# Tuning a nanobody against Stage II sporulation protein AA

The target is Stage II sporulation protein AA (anti-sigma F factor antagonist) from Lishizhenia.

Target sequence: MNIIHKIETASKGVLILFLQGRMLSNENFEELLGAIDKGMDEGNNNFIIDLQELTHLNSSGLNTLLKCFTKLRSAGGELVLTQVNSHIENIFEISKLKSIFNICASTREALNFLNAQEA

Starting nanobody, numbered sequentially along the chain: QVQLVESGGGLVQAGGSLRLSCAASGRFDGIRFMGWFRQAPGKERDIVAAILWPDDSTYYADSVKGRFTISRDNAKNTVYLQMNSLKPEDTAVYYCNADYRGPGSPRFEISWGQGTQVTVSS

Every structure and binding outcome here is a computed prediction, not a measurement.

## Step 1: R32->E

What happens if the charge at binder position 32, in CDR1, is reversed? R32->E is predicted to be very harmful. R32 sits near the target's positive R73, so glutamate looks like a natural partner, yet the variant finds no reliable binding pose. Simple charge pairing does not explain this, and the starting design remains the running best.

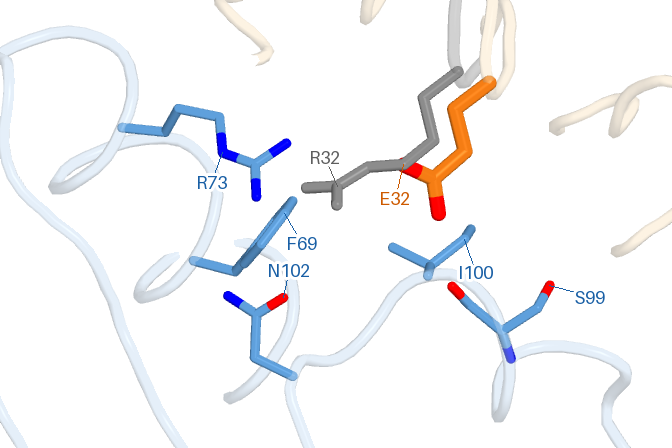
R32->E near target F69, R73 and I100, with the old side chain in gray, the new one in orange and target residues in blue. Dashes in these pictures mark polar contacts in a single prediction; the text follows the consensus of the predictions, so the two can differ.

## Step 2: R32->Y/L52->R

How about an aromatic ring at 32 and an arginine in CDR2? R32->Y/L52->R badly underperforms in silico and is dropped. Binder L52 had rested against target I100, and now no convincing complex forms. A charge beside that hydrophobic side chain may be costly, though either swap could be responsible.

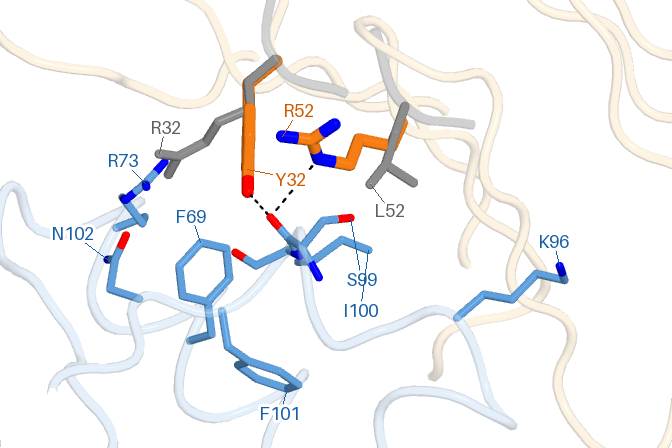
R32->Y/L52->R with target F69, R73, K96 and I100.

## Step 3: F33->V/D99->T

Can the binder take a valine in CDR1 and a threonine in CDR3? With F33->V/D99->T it is expected to be a much weaker binder, so neither swap stays. Binder F33 had covered target F69 and I100, while binder D99 formed a salt bridge with target R73. Valine has less reach and threonine has no charge, and either loss might explain why the pose becomes uncertain.

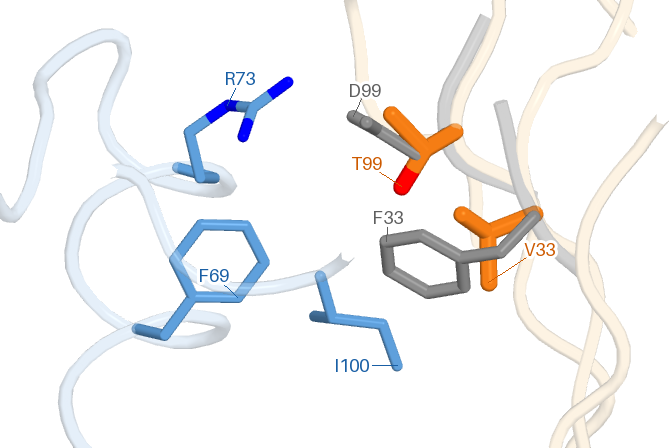
F33->V/D99->T laid onto the earlier pose, beside target F69, R73 and I100.

## Step 4: R32->N

What does a neutral amide do at position 32? R32->N is predicted to be helpful and becomes the running best. Asparagine only grazes target R73, S99 and I100, but it removes a positive charge from beside R73. Binder D99 and F108 now both pack against that arginine, suggesting that relief from repulsion lets CDR3 settle around it.

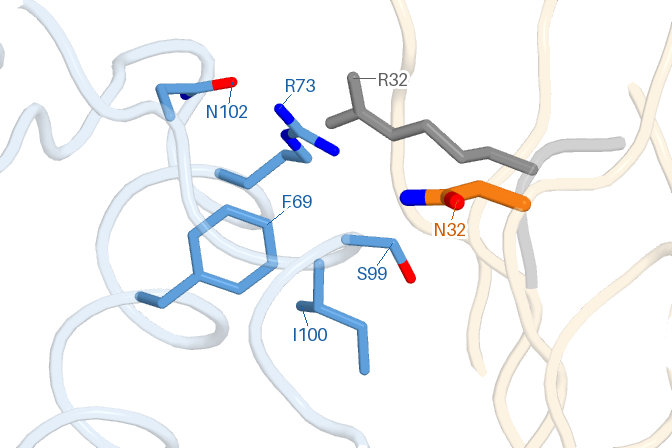
R32->N with target R73, S99 and I100.

## Step 5: F33->A/R107->W

What if CDR1 loses a ring and CDR3 gains one? F33->A/R107->W underperforms the running best by a wide margin in silico and is discarded. Alanine strips away the ring that met target F69 and I100, while tryptophan replaces a residue that only brushed target E78, Q117 and E118. No dependable pose remains. The missing ring is a plausible cause, though it is not tested alone.

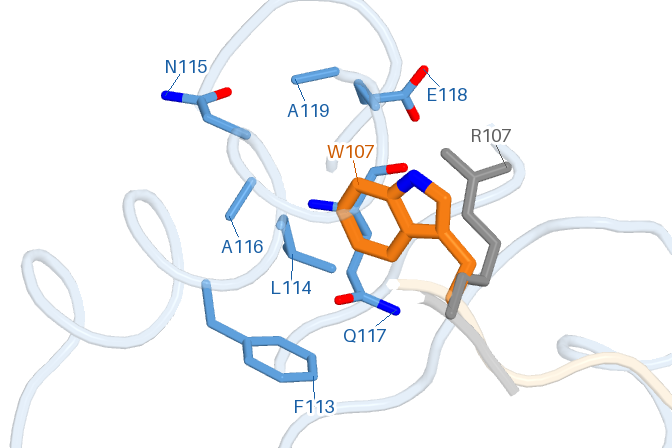
R107->W laid onto the earlier pose, near target A116, Q117 and E118.

## Step 6: F33->L/N97->H/I110->L

How do two leucines and a histidine fare? F33->L/N97->H/I110->L is predicted to be very harmful and is not kept. In the binder's CDR3, I110 had packed against target T70 and R73, and N97 had lightly touched T70. Leucine keeps positions 33 and 110 hydrophobic, so the lack of a clear pose hints that shape matters too, unless the histidine is to blame.

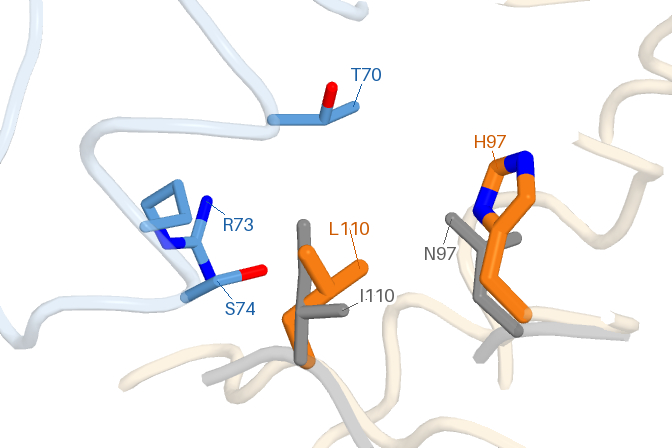
N97->H/I110->L with target T70, R73 and S74.

## Step 7: Y59->S/F108->N

What comes of trading two aromatics for small polar residues? Y59->S/F108->N is expected to give a weaker binder, and the running best stands. In CDR2, binder Y59 had hydrogen-bonded to target N63 and lain against L66, S95 and L97, of which serine keeps only L97. Binder N108 still meets target R73, so the lost tyrosine seems the likelier cause. New contacts from binder D62 to target S60 and binder W112 to target T70 do not make up the difference.

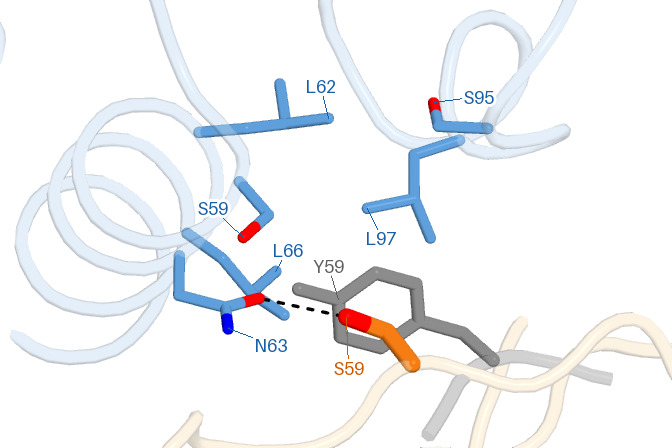
Binder Y59->S with target N63, L66, S95 and L97.

## Step 8: L52->H/Y59->T/R107->V

And polar residues at 52 and 59, with valine at 107? L52->H/Y59->T/R107->V underperforms in silico and is set aside. Binder H52 keeps target I100 and adds a hydrogen bond to S99, and binder V107 rests on target Q117. Binder T59 holds on to target N63 and L97 but loses L66 and S95. As in step 7, the broad surface of tyrosine may be hard to replace.

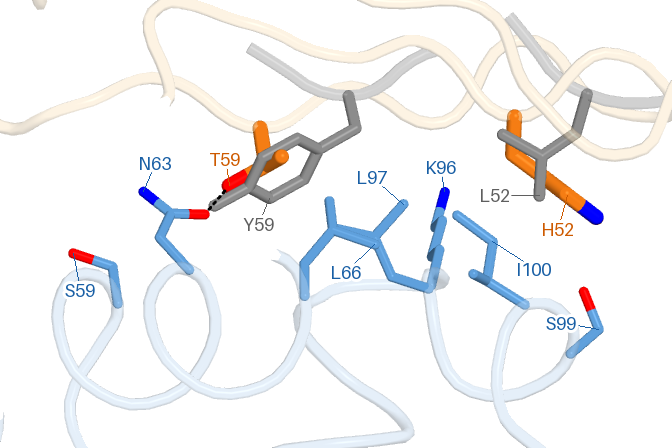
L52->H/Y59->T with target N63, L97, S99 and I100.

## Step 9: N32->D/R107->S/F108->Q

Does an acid at 32 go with two polar swaps in CDR3? N32->D/R107->S/F108->Q is predicted to be very harmful and goes no further. Binder N32 and R107 had made only glancing contacts, while F108 leaned on target R73. The variant has no trustworthy pose, and this step alone cannot separate the three effects.

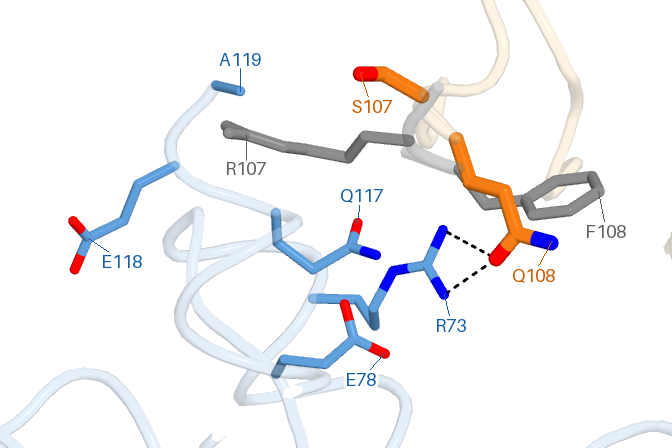
R107->S/F108->Q with target R73, E78, Q117 and E118.

## Step 10: N32->D

What does N32->D do by itself? The variant is expected to be a far weaker binder, so asparagine stays. Aspartate is nearly the same shape, yet putting it where the amide skimmed target R73, S99 and I100 is enough to lose a reliable pose. Together with R32->E, this suggests that the site dislikes negative charge despite the nearby arginine.

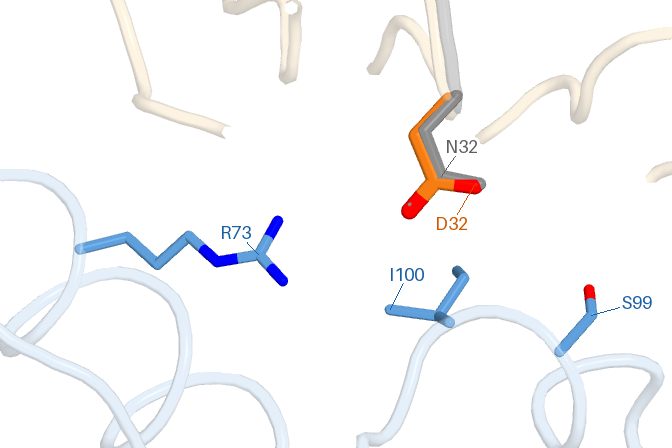
N32->D with target R73, S99 and I100.

## Step 11: D99->S/E109->G

What happens when CDR3 gives up two acids? D99->S/E109->G heavily underperforms in silico and is rejected. Binder D99 had both packed against target R73 and paired with its charge, whereas binder E109 hardly reached it. The broken salt bridge may be why no clear complex emerges, although glycine could also loosen the loop.

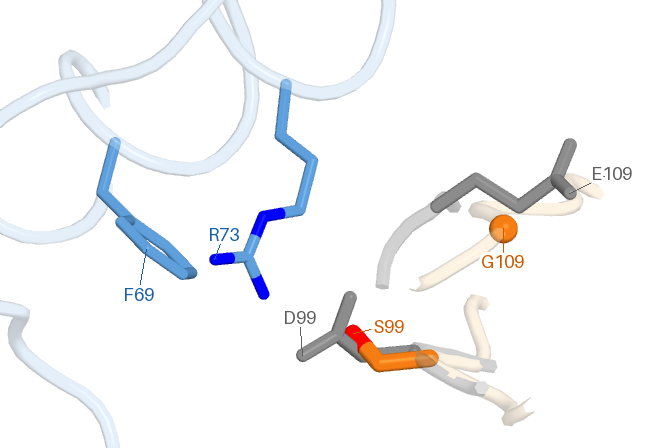
D99->S/E109->G laid onto the earlier pose, beside target F69 and R73.

## Step 12: L52->F

Does a larger hydrophobic side chain suit position 52? L52->F is predicted to be very harmful, leaving the running best unchanged. Leucine had sat against target I100, and with phenylalanine the binder cannot be placed with confidence. The ring is probably too bulky or too rigid for this spot.

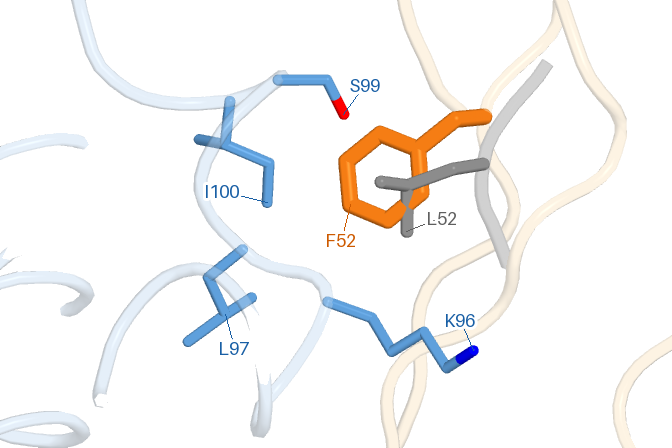
L52->F with target K96, L97, S99 and I100.

## Step 13: L52->I/I110->V

What about reshaping two aliphatic side chains? L52->I/I110->V outperforms the running best in silico, and both swaps are carried forward. Binder I52 keeps the contact with target I100. Where I110 touched target T70 and R73, V110 packs against R73 and S74 and makes a backbone-to-backbone hydrogen bond with R73.

Elsewhere, binder F33 gains target T70, and binder E44 loses a salt bridge to target K71. The smaller valine may let the backbones approach, but neither swap can be credited alone.

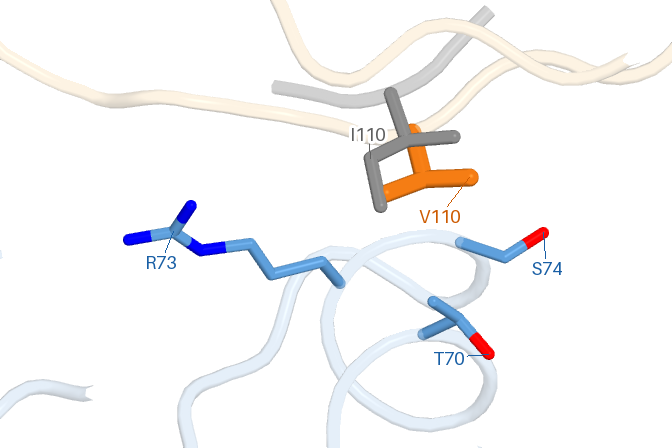
I110->V with target T70, R73 and S74.

## Step 14: R101->K/F108->Y/E109->R

How does CDR3 respond to three swaps at once? R101->K/F108->Y/E109->R is expected to make a stronger binder, which becomes the running best. Binder Y108 lies against target R73 as phenylalanine did, position 109 still only skims R73, and position 101 has no lasting target contact before or after. These contacts do not explain the gain.

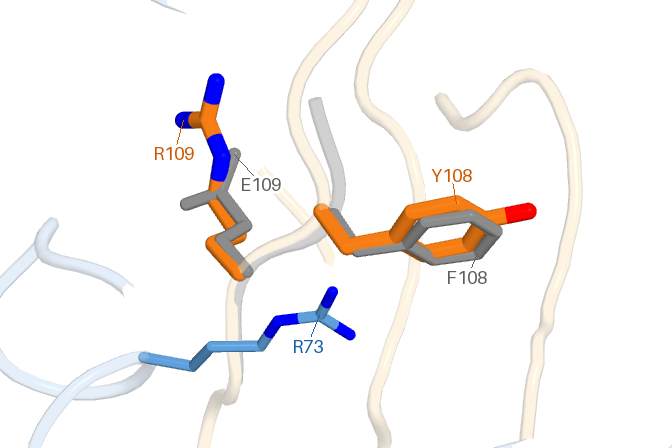
F108->Y/E109->R beside target R73.

## Step 15: V110->S

Can position 110 be smaller still, and polar? V110->S is predicted to be very harmful, and valine is retained. Serine still touches target R73 and S74 but loses T70 and the backbone hydrogen bond to R73. Binder Y59 also slips off target L62. Valine's branched, nonpolar side chain may be what holds this stretch of backbone in place.

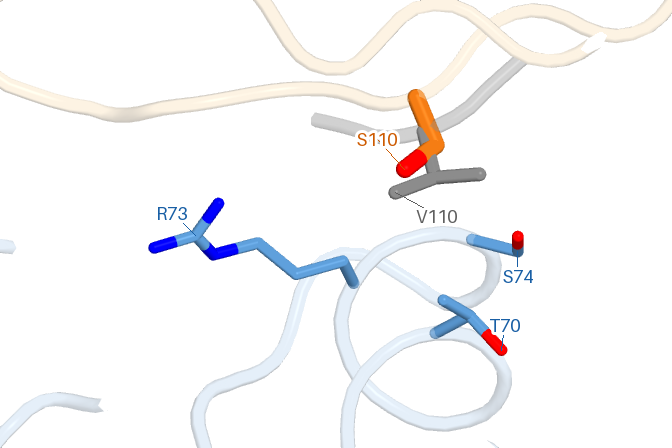
V110->S with target T70, R73 and S74.

## Step 16: V110->R

How does a long, charged side chain do there? V110->R sharply underperforms in silico and is not adopted. Arginine reaches target E78 for a salt bridge and hydrogen-bonds to the backbone of G77. However, it brings positive charge close to target R73 and gives up T70, S74 and the backbone bond to R73.

The pose shifts, restoring the salt bridge from binder E44 to target K71 but pulling binder I47 off target N63, and binder I52 and S57 off target K96. The new polar contacts apparently cannot pay for the repulsion and lost packing.

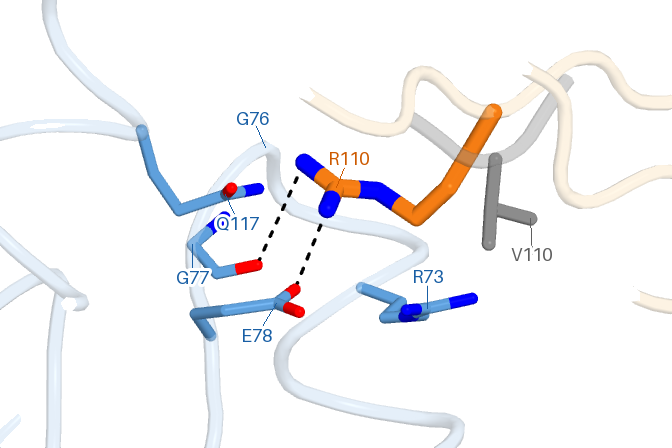
V110->R with the old binder laid onto the new pose, near target R73, G77 and E78.

## Step 17: F33->Y/T58->M

What do a hydroxyl on the CDR1 ring and a methionine in CDR2 bring? F33->Y/T58->M is expected to yield a much weaker binder and is left out. Binder Y33 keeps target I100 but loses F69 and T70, and binder Y59 loses target L62. Position 58 stays at the fringe of target S95 and K96. A hydroxyl that fits poorly in a hydrophobic patch is the likelier explanation, though the swaps are not separated.

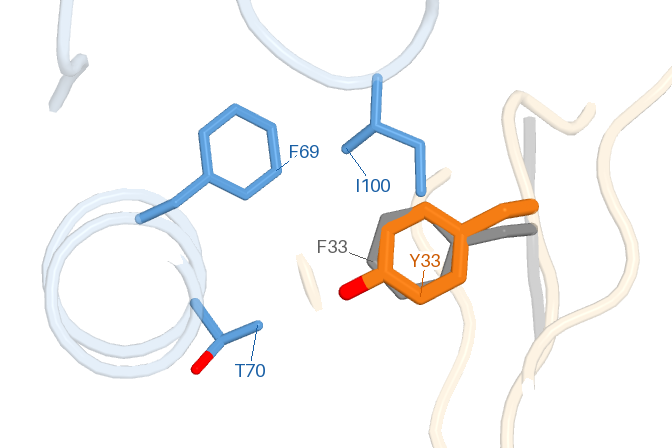
F33->Y with target F69, T70 and I100.

## The resulting design

The overall best is the design from step 14, which carries R32->N/L52->I/R101->K/F108->Y/E109->R/I110->V. It far outperforms the starting nanobody in silico, and its interface is predicted with confidence.

Final sequence: QVQLVESGGGLVQAGGSLRLSCAASGRFDGINFMGWFRQAPGKERDIVAAIIWPDDSTYYADSVKGRFTISRDNAKNTVYLQMNSLKPEDTAVYYCNADYKGPGSPRYRVSWGQGTQVTVSS

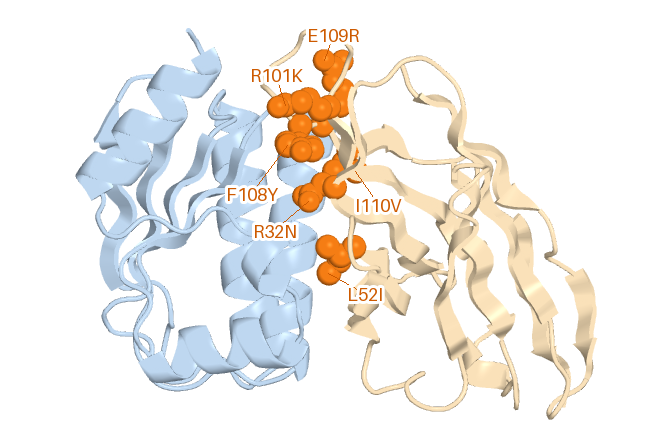
The whole final complex, with the target in pale blue, the binder in pale orange and side chains that differ from the start as orange spheres.

## What this target wants from a binder

The predictions favor closely fitted cover for the target's hydrophobic surface. Binder F33 supplies a nonpolar ring for target F69, T70 and I100, and an aliphatic residue at binder 52 meets target K96 and I100. Binder Y59 spans target L62, S95 and L97 while hydrogen-bonding to N63.

Target R73 is the other focus. The favored binder surrounds it with an acid at 99, an aromatic ring at 108 and a compact, branched hydrophobic residue at 110, with a neutral asparagine nearby at 32.

Framework residues contribute too, though none is varied: binder F37, D46, I47, D62 and W112 meet target T70, K67, L66, S59 and S74, respectively.

Single swaps argue against an acid at binder position 32, phenylalanine at 52, and serine or arginine at 110. Every variant that replaces binder F33, Y59 or D99 also underperforms, though always alongside other swaps, so the predictions favor keeping all three.